# Mutating a minibinder against alpha-ribazole phosphatase

The starting design is a 67-residue minibinder that rests its second and third helices, and the loop between them, against alpha-ribazole phosphatase from Flammeovirgaceae. All structures and binding outcomes here are computed, not measured.

Target: MEIYLIRHTTPDIPEGVCYGQTDVGVKDSFNQEVKRLQEVLPTTFNRIYHSPLQRCRLLAEAFDGQDVVVDERLKEWNFGAWEMQPWNSIPKELLTPFMEDFVNLSPPNGESFLLFHDRVNTFLEQLPYQEDTKVGIFTHGGVIRSMLCNIMEVPLHKAFHWHIDFGHYCKLQYVNMDRINLTCFNG

Starting design: MIDIREMIEKLREKGLDAERYRRVWEFFRFWDLSEEEILELINIFLEEEGYELLFDEERGEFRVVER

Predicted structure:
Amino acid sequence: MEIYLIRHTTPDIPEGVCYGQTDVGVKDSFNQEVKRLQEVLPTTFNRIYHSPLQRCRLLAEAFDGQDVVVDERLKEWNFGAWEMQPWNSIPKELLTPFMEDFVNLSPPNGESFLLFHDRVNTFLEQLPYQEDTKVGIFTHGGVIRSMLCNIMEVPLHKAFHWHIDFGHYCKLQYVNMDRINLTCFNG
Amino acid sequence: MIDIREMIEKLREKGLDAERYRRVWEFFRFWDLSEEEILELINIFLEEEGYELLFDEERGEFRVVER
């Protein structure tokens, strides 16, 4: 089974602003970014999963899927009360402890990385295996990194050691959680 | 592009926990902050320790100064 982990296109948000699960739109480059992905991704997927957030939904709708599933567990990390604020405007009394232990601490009304990781990887663990199929997962940068940490057995505090660009993807050859090959990174 | 390896070395020379600041840098690069915005955030944390991180654009070098 081939799995394509696809990061949404460039969001319409000012640089340096935390947005998490806020349902922000996409930039005017959307059509160009979609066209690039259509040149490198399968023309048709046997199954599409996507985050309900519009930046993922809009991208997923540009591809043909025999079966399309919207899954809330594919939403980006919930930054709660920090969303739509510049990162540098967040009170350091809150940001400092969070940066020391974001695995276990959460933004106000948000998620710890551990809770985020658990919901994302519950989705991945429940993903049906089907031989000779192509699965597209249209999601967010945090979700992809969380999945790769689980697949590659990387400690959660190292989740930010790799980079996936907007409108880029990772490709996996998948049999189960113990038999996975990463065959393309940041494609 | 700033090479953070020099930043880490300069922080270690001052006896600071450089791994803390590497984690801060990597976290905010992930969220697509500019290098300048990340340096501002790092200086917020360094202020608590009585230091400031400066980047000399002419020399391409970091300096860690006591405040």

On binder helix 2, F27, F28 and W31 meet a hydrophobic patch including target W77, W87 and M99. Binder loop residue D32 pairs with target R7, and helix 3 runs past target N88, K92 and L95. Each step mutates the best design so far and is compared with it.

## Step 1: F27I+E37Y

With F27I+E37Y, the binder is predicted to bind about as well as before. Binder I27 keeps target M99, F102 and F160 but no longer reaches W77, W87 or F98. On helix 3, Y37 removes a negative charge near target E15 and hydrogen-bonds to G16 and N88, possibly offsetting the lost packing. Neither mutation is kept.

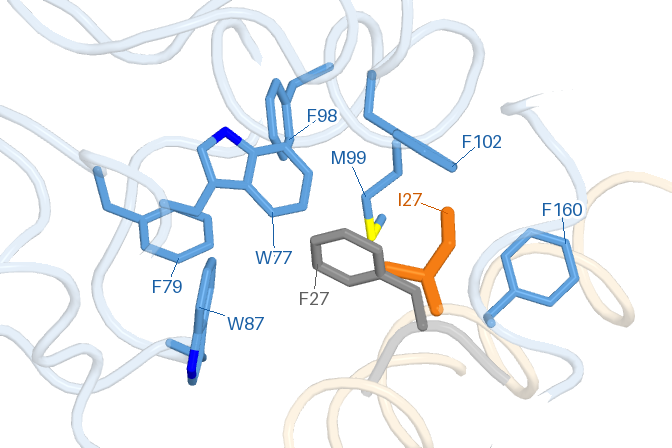
F27I near target W77, W87 and F98, with the old side chain gray, the new one orange and target residues blue. The close-ups each come from a single predicted structure, whose polar contacts are dashed; the text goes by what most predictions agree on, which may be fewer bonds.

## Step 2: F28W+F30Q

The computed takeaway for F28W+F30Q is that binding deteriorates. Beforehand, binder F28 lies against target W87 and M99, and binder F30 against target G141, G142, R145 and F160. The mutant cannot be placed reliably, so its contacts offer no explanation.

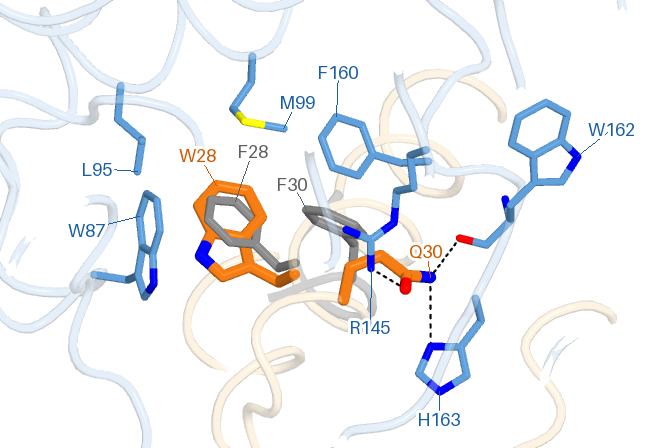
F28W+F30Q near target W87, M99, R145 and F160.

## Step 3: F27E+F45G

Predicted binding under F27E+F45G is severely impaired. The binder trades its ring in the aromatic patch for a charge, and loses the ring covering target L95, T96 and M99. Lost hydrophobic packing is a plausible cause, though the mutant's placement is uncertain.

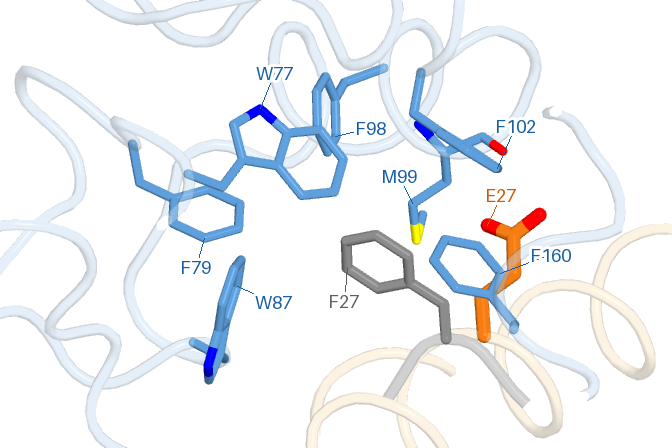
F27E near target W77, F98, F102 and F160.

## Step 4: F30G+I44Y

Our model suggests that F30G+I44Y greatly enhances recognition of the target. Binder G30 gives up the ring's packing and hydrogen-bonds to target R145 through its backbone. Where I44 only leaned on target K92, Y44 also contacts target N88 and forms hydrogen bonds with K92 and the backbone of N88 and I90. A closer approach by helix 2, better anchoring of helix 3, or both may be responsible. Both mutations carry forward.

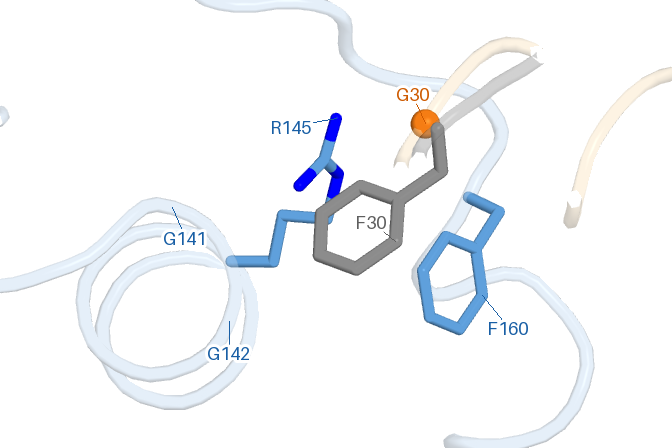
F30G beside target G141, G142, R145 and F160.

## Step 5: E36L+F45Y

As for E36L+F45Y, modelled binding ends up far worse. Binder position 36, on helix 3, makes no lasting contact with either side chain. Y45 keeps target T96 but exchanges L95 for M99, so the added hydroxyl may sit awkwardly on this largely nonpolar surface.

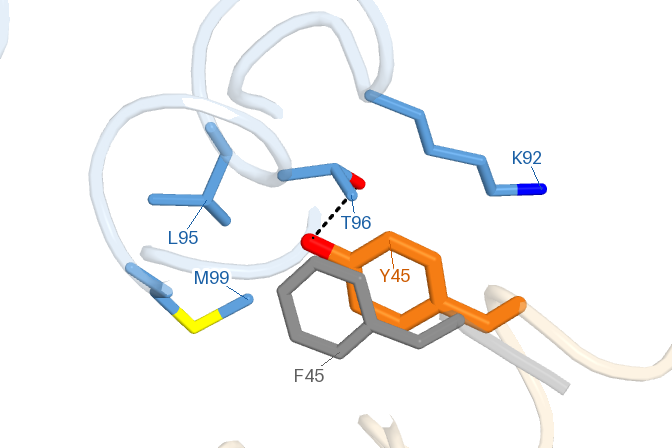
F45Y beside target L95, T96 and M99.

## Step 6: R29K+F45Y

For R29K+F45Y, the prediction is that binding deteriorates. Binder K29, like R29, only grazes target H163. Y45 retains target L95 and T96, but neighbouring Y44 loses its hydrogen bond to the target N88 backbone, suggesting a disturbance along helix 3.

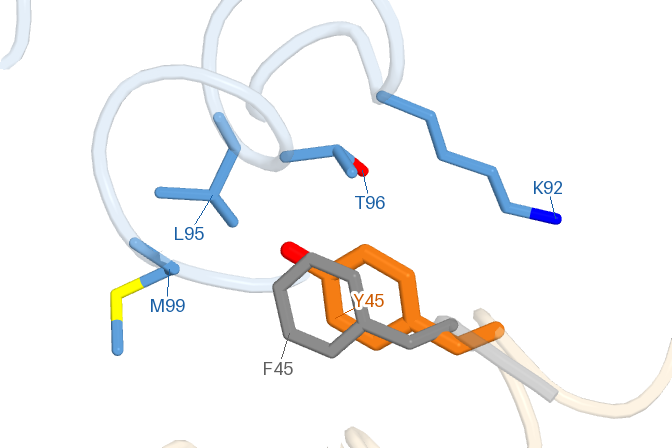
F45Y near target K92, L95 and T96.

## Step 7: L33E+F45Y

Binding under L33E+F45Y is predicted to be impaired. In the binder loop, E33 gains a hydrogen bond to the target G16 backbone, but gives up leucine's contact with target W87 and brings negative charge near E15. Y45 keeps the same partners. Repulsion may contribute, although its effect cannot be separated from the tyrosine's.

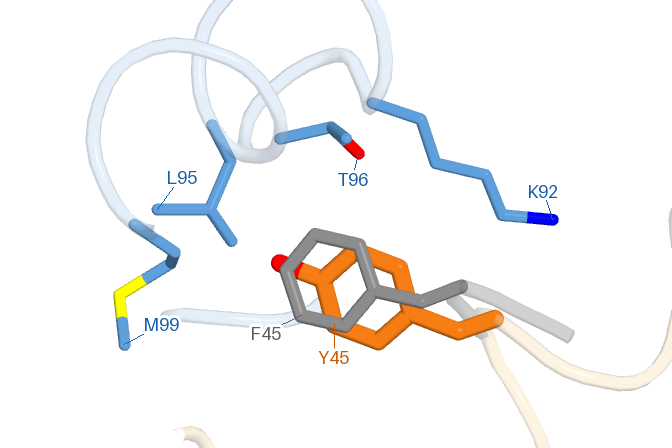
F45Y with target K92, L95, T96 and M99.

## Step 8: R23Q+E37R

Our model suggests that R23Q+E37R leaves recognition about the same. Binder R37 turns the charge conflict with target E15 into a salt bridge, and Q23 hydrogen-bonds to the backbone of target M99, which R23 only brushed. Meanwhile, binder R20 loses its salt bridge to target E100. These changes may cancel, and the step 4 design stays.

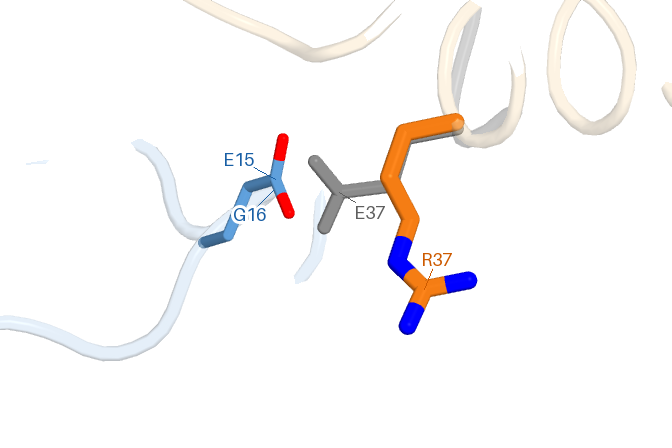
E37R beside target E15 and G16.

## Step 9: F27W+Y44H

With F27W+Y44H, the binder is expected to bind far worse. The bulkier W27 retains most of the aromatic patch but loses target W87. Binder H44 lacks tyrosine's hydrogen bonds to the target N88 and I90 backbone, probably because it is too short. Either loss could matter.

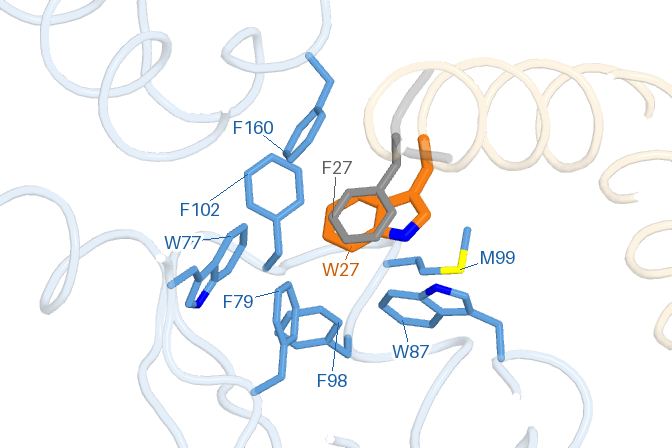
F27W among target W77, F79, W87 and F160.

## Step 10: R20F+E26D

The computed takeaway for R20F+E26D is that binding improves. On helix 2, F20 replaces a salt bridge to target E100 with packing against T96, M99 and E100, while binder R23 settles against target M99 and bonds to the E100 backbone. The shorter D26 loses the hydrogen bond to target H161. Added nonpolar contact plausibly outweighs the polar losses. Both mutations carry forward.

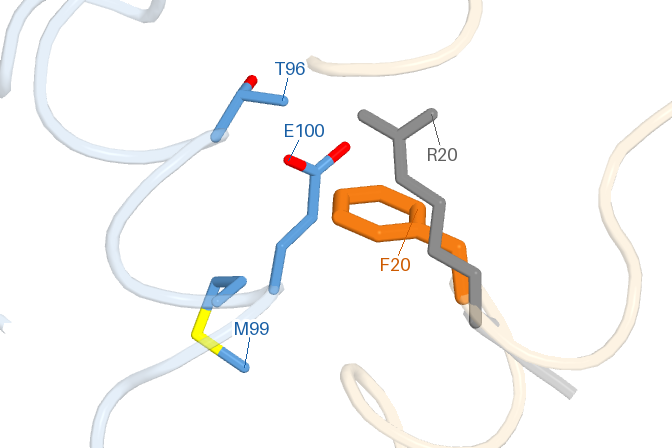
R20F beside target T96, M99 and E100.

## Step 11: S34K+F45Y

Modelled binding under S34K+F45Y is severely impaired. Binder loop position 34, previously without a stable partner, gains a salt bridge to target E15. Y45 keeps target L95 and T96, but binder Y44 loses its bond to target N88, and binder R23 releases target M99 and E100. Every pair containing F45Y has fared worse, which implicates the hydroxyl without isolating it.

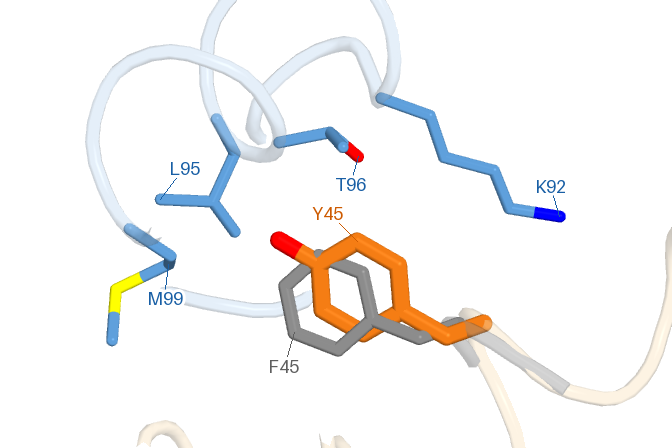
F45Y alongside target L95 and T96.

## Step 12: Y44R+F45V

Our model suggests that Y44R+F45V hinders recognition. Binder R44 preserves the hydrogen bonds to the target N88 and I90 backbone, but not the ring's packing against N88 and K92. The small V45 loses target L95 and scarcely reaches T96. Hydrogen bonds alone seem insufficient here.

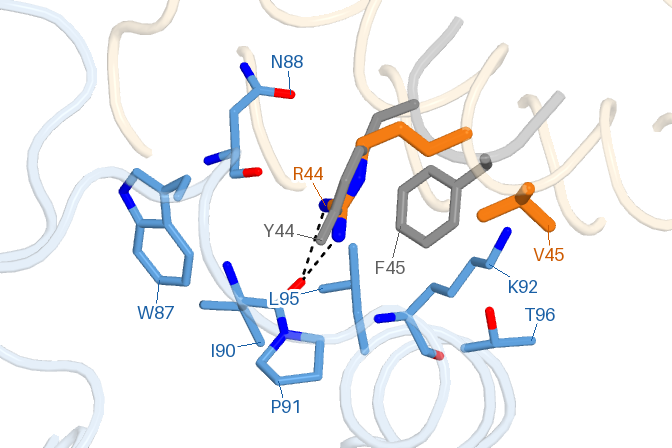
Y44R+F45V near target N88, I90, K92, L95 and T96.

## Step 13: F27I+E48R

As for F27I+E48R, predicted binding ends up worse. Binder I27 loses target W77, F79, W87 and F98. On helix 3, R48 still touches target K92, but the charge reversal removes their salt bridge. Unlike in step 1, the accompanying mutation may offer no compensation for the missing ring.

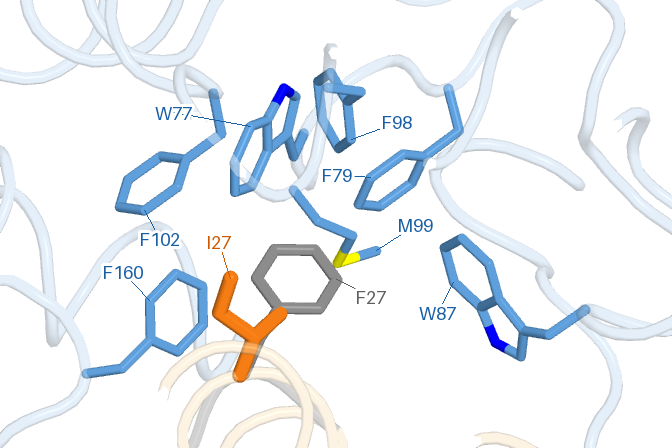
F27I near target W77, F79, W87 and F98.

## Step 14: F20K+E48D

For F20K+E48D, the prediction is that binding deteriorates sharply. Binder K20 only skims target T96, abandoning the ring's contacts with M99 and E100, and binder R23 loses those two partners as well. D48 keeps the salt bridge to target K92, so position 20 is the likelier cause.

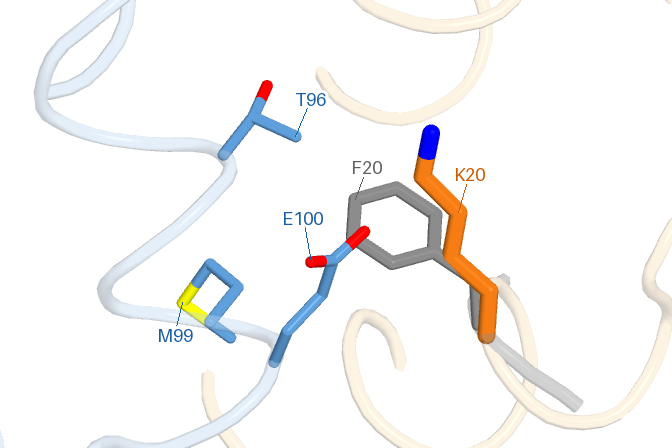
F20K beside target T96, M99 and E100.

## Step 15: G30A+E48D

Computed binding under G30A+E48D is preserved. Binder A30 keeps its backbone bond to target R145 and adds contact with F160, while D48 still pairs with target K92. A methyl group and a shorter acid appear tolerable, strengthening the case against F20K in step 14. The step 10 design stays.

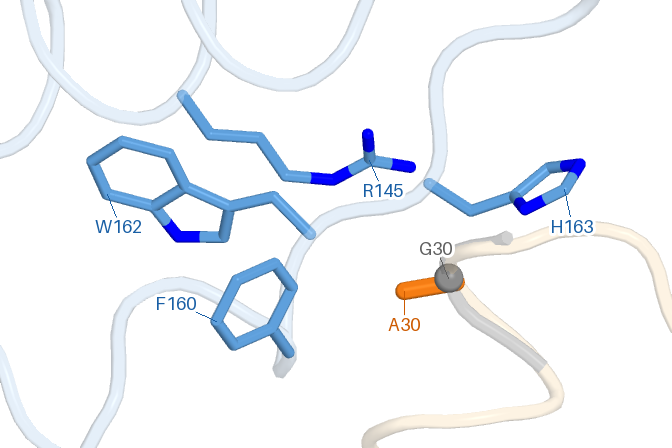
G30A beside target R145 and F160.

## Step 16: R23H+G30V

Our model suggests that R23H+G30V hinders recognition. Binder H23 shifts its hydrogen bond from the target E100 backbone to that of M99. V30 adds packing against target R145, F160 and H163, yet binder F27 loses target F79 and W87. The branched valine may wedge helix 2 away from the aromatic patch.

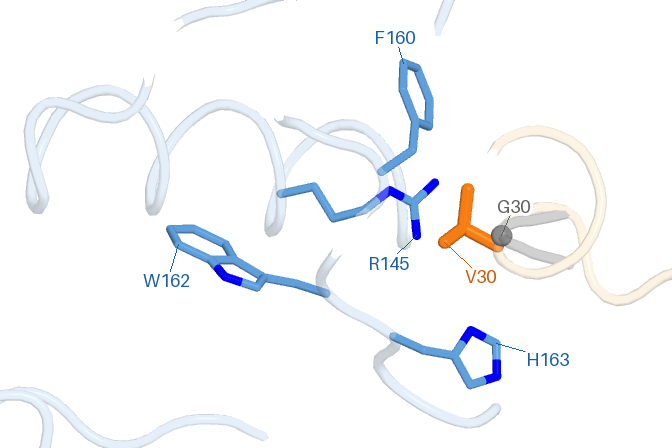
G30V beside target R145, F160 and H163.

## Step 17: L41Y+E48D

With L41Y+E48D, the binder is expected to bind worse. On helix 3, Y41 keeps leucine's contacts with target W87 and N88 and adds hydrogen bonds to their backbone, while D48 retains target K92. However, binder R23 and F28 both lose target M99, suggesting that the larger ring is accommodated at helix 2's expense.

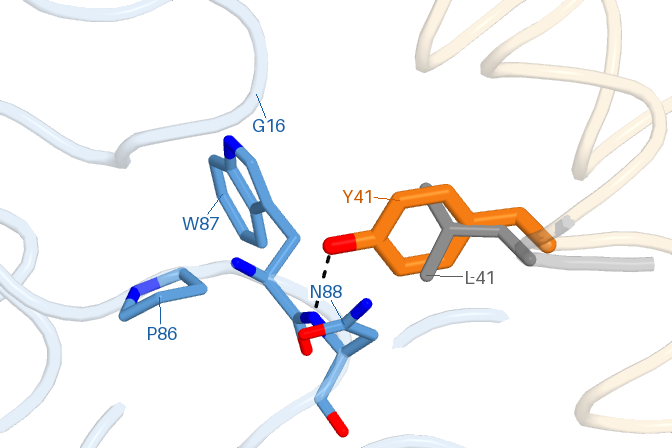
L41Y beside target W87 and N88.

## Step 18: F27Q+D32E

The computed takeaway for F27Q+D32E is that binding deteriorates sharply. Of the whole aromatic patch, binder Q27 retains only target F102. In the loop, E32 keeps the salt bridge to target R7 and adds one to R145, but loses F166. The extra charge pair apparently cannot replace the lost packing.

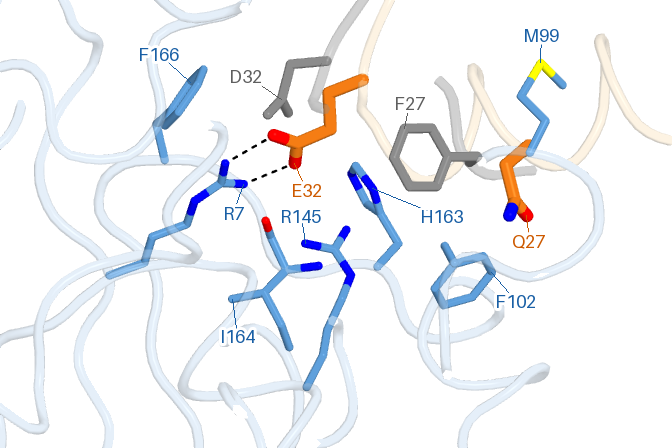
F27Q+D32E near target R7, F102, R145 and F166.

## The final design: R20F+E26D+F30G+I44Y

The best design overall combines steps 4 and 10. It is predicted to bind far better than the start, and its interface is modelled with confidence.

Final design: MIDIREMIEKLREKGLDAEFYRRVWDFFRGWDLSEEEILELINYFLEEEGYELLFDEERGEFRVVER

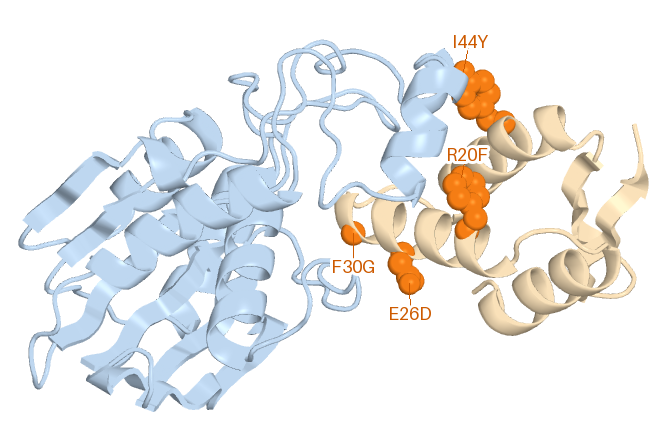
The final complex, with the target pale blue, the binder pale orange and side chains that differ from the start as orange spheres.

## What this target wants

The predictions favor a hydrophobic face on binder helix 2: F27 and W31 against the target's aromatic patch, F28 on target W87 and M99, and F20 across target T96, M99 and E100. Binder position 30 seems best kept as glycine or alanine, with its backbone bonded to target R145. In the loop, acidic D32 pairs with target R7, and nonpolar L33 covers target W87.

On binder helix 3, they favor leucine at 41, phenylalanine at 45 and tyrosine at 44, which supplies both packing and hydrogen bonds to the target backbone. Acids at 47 and 48 complement target K92.

Because mutations come in pairs, individual preferences remain inferences. The predictions argue against polar residues or tryptophan at binder position 27, lysine at 20, valine at 30, tyrosine at 41 or 45, and shrinking 45. Gaining a salt bridge or hydrogen bond does not appear to repay disturbing the hydrophobic core of this interface.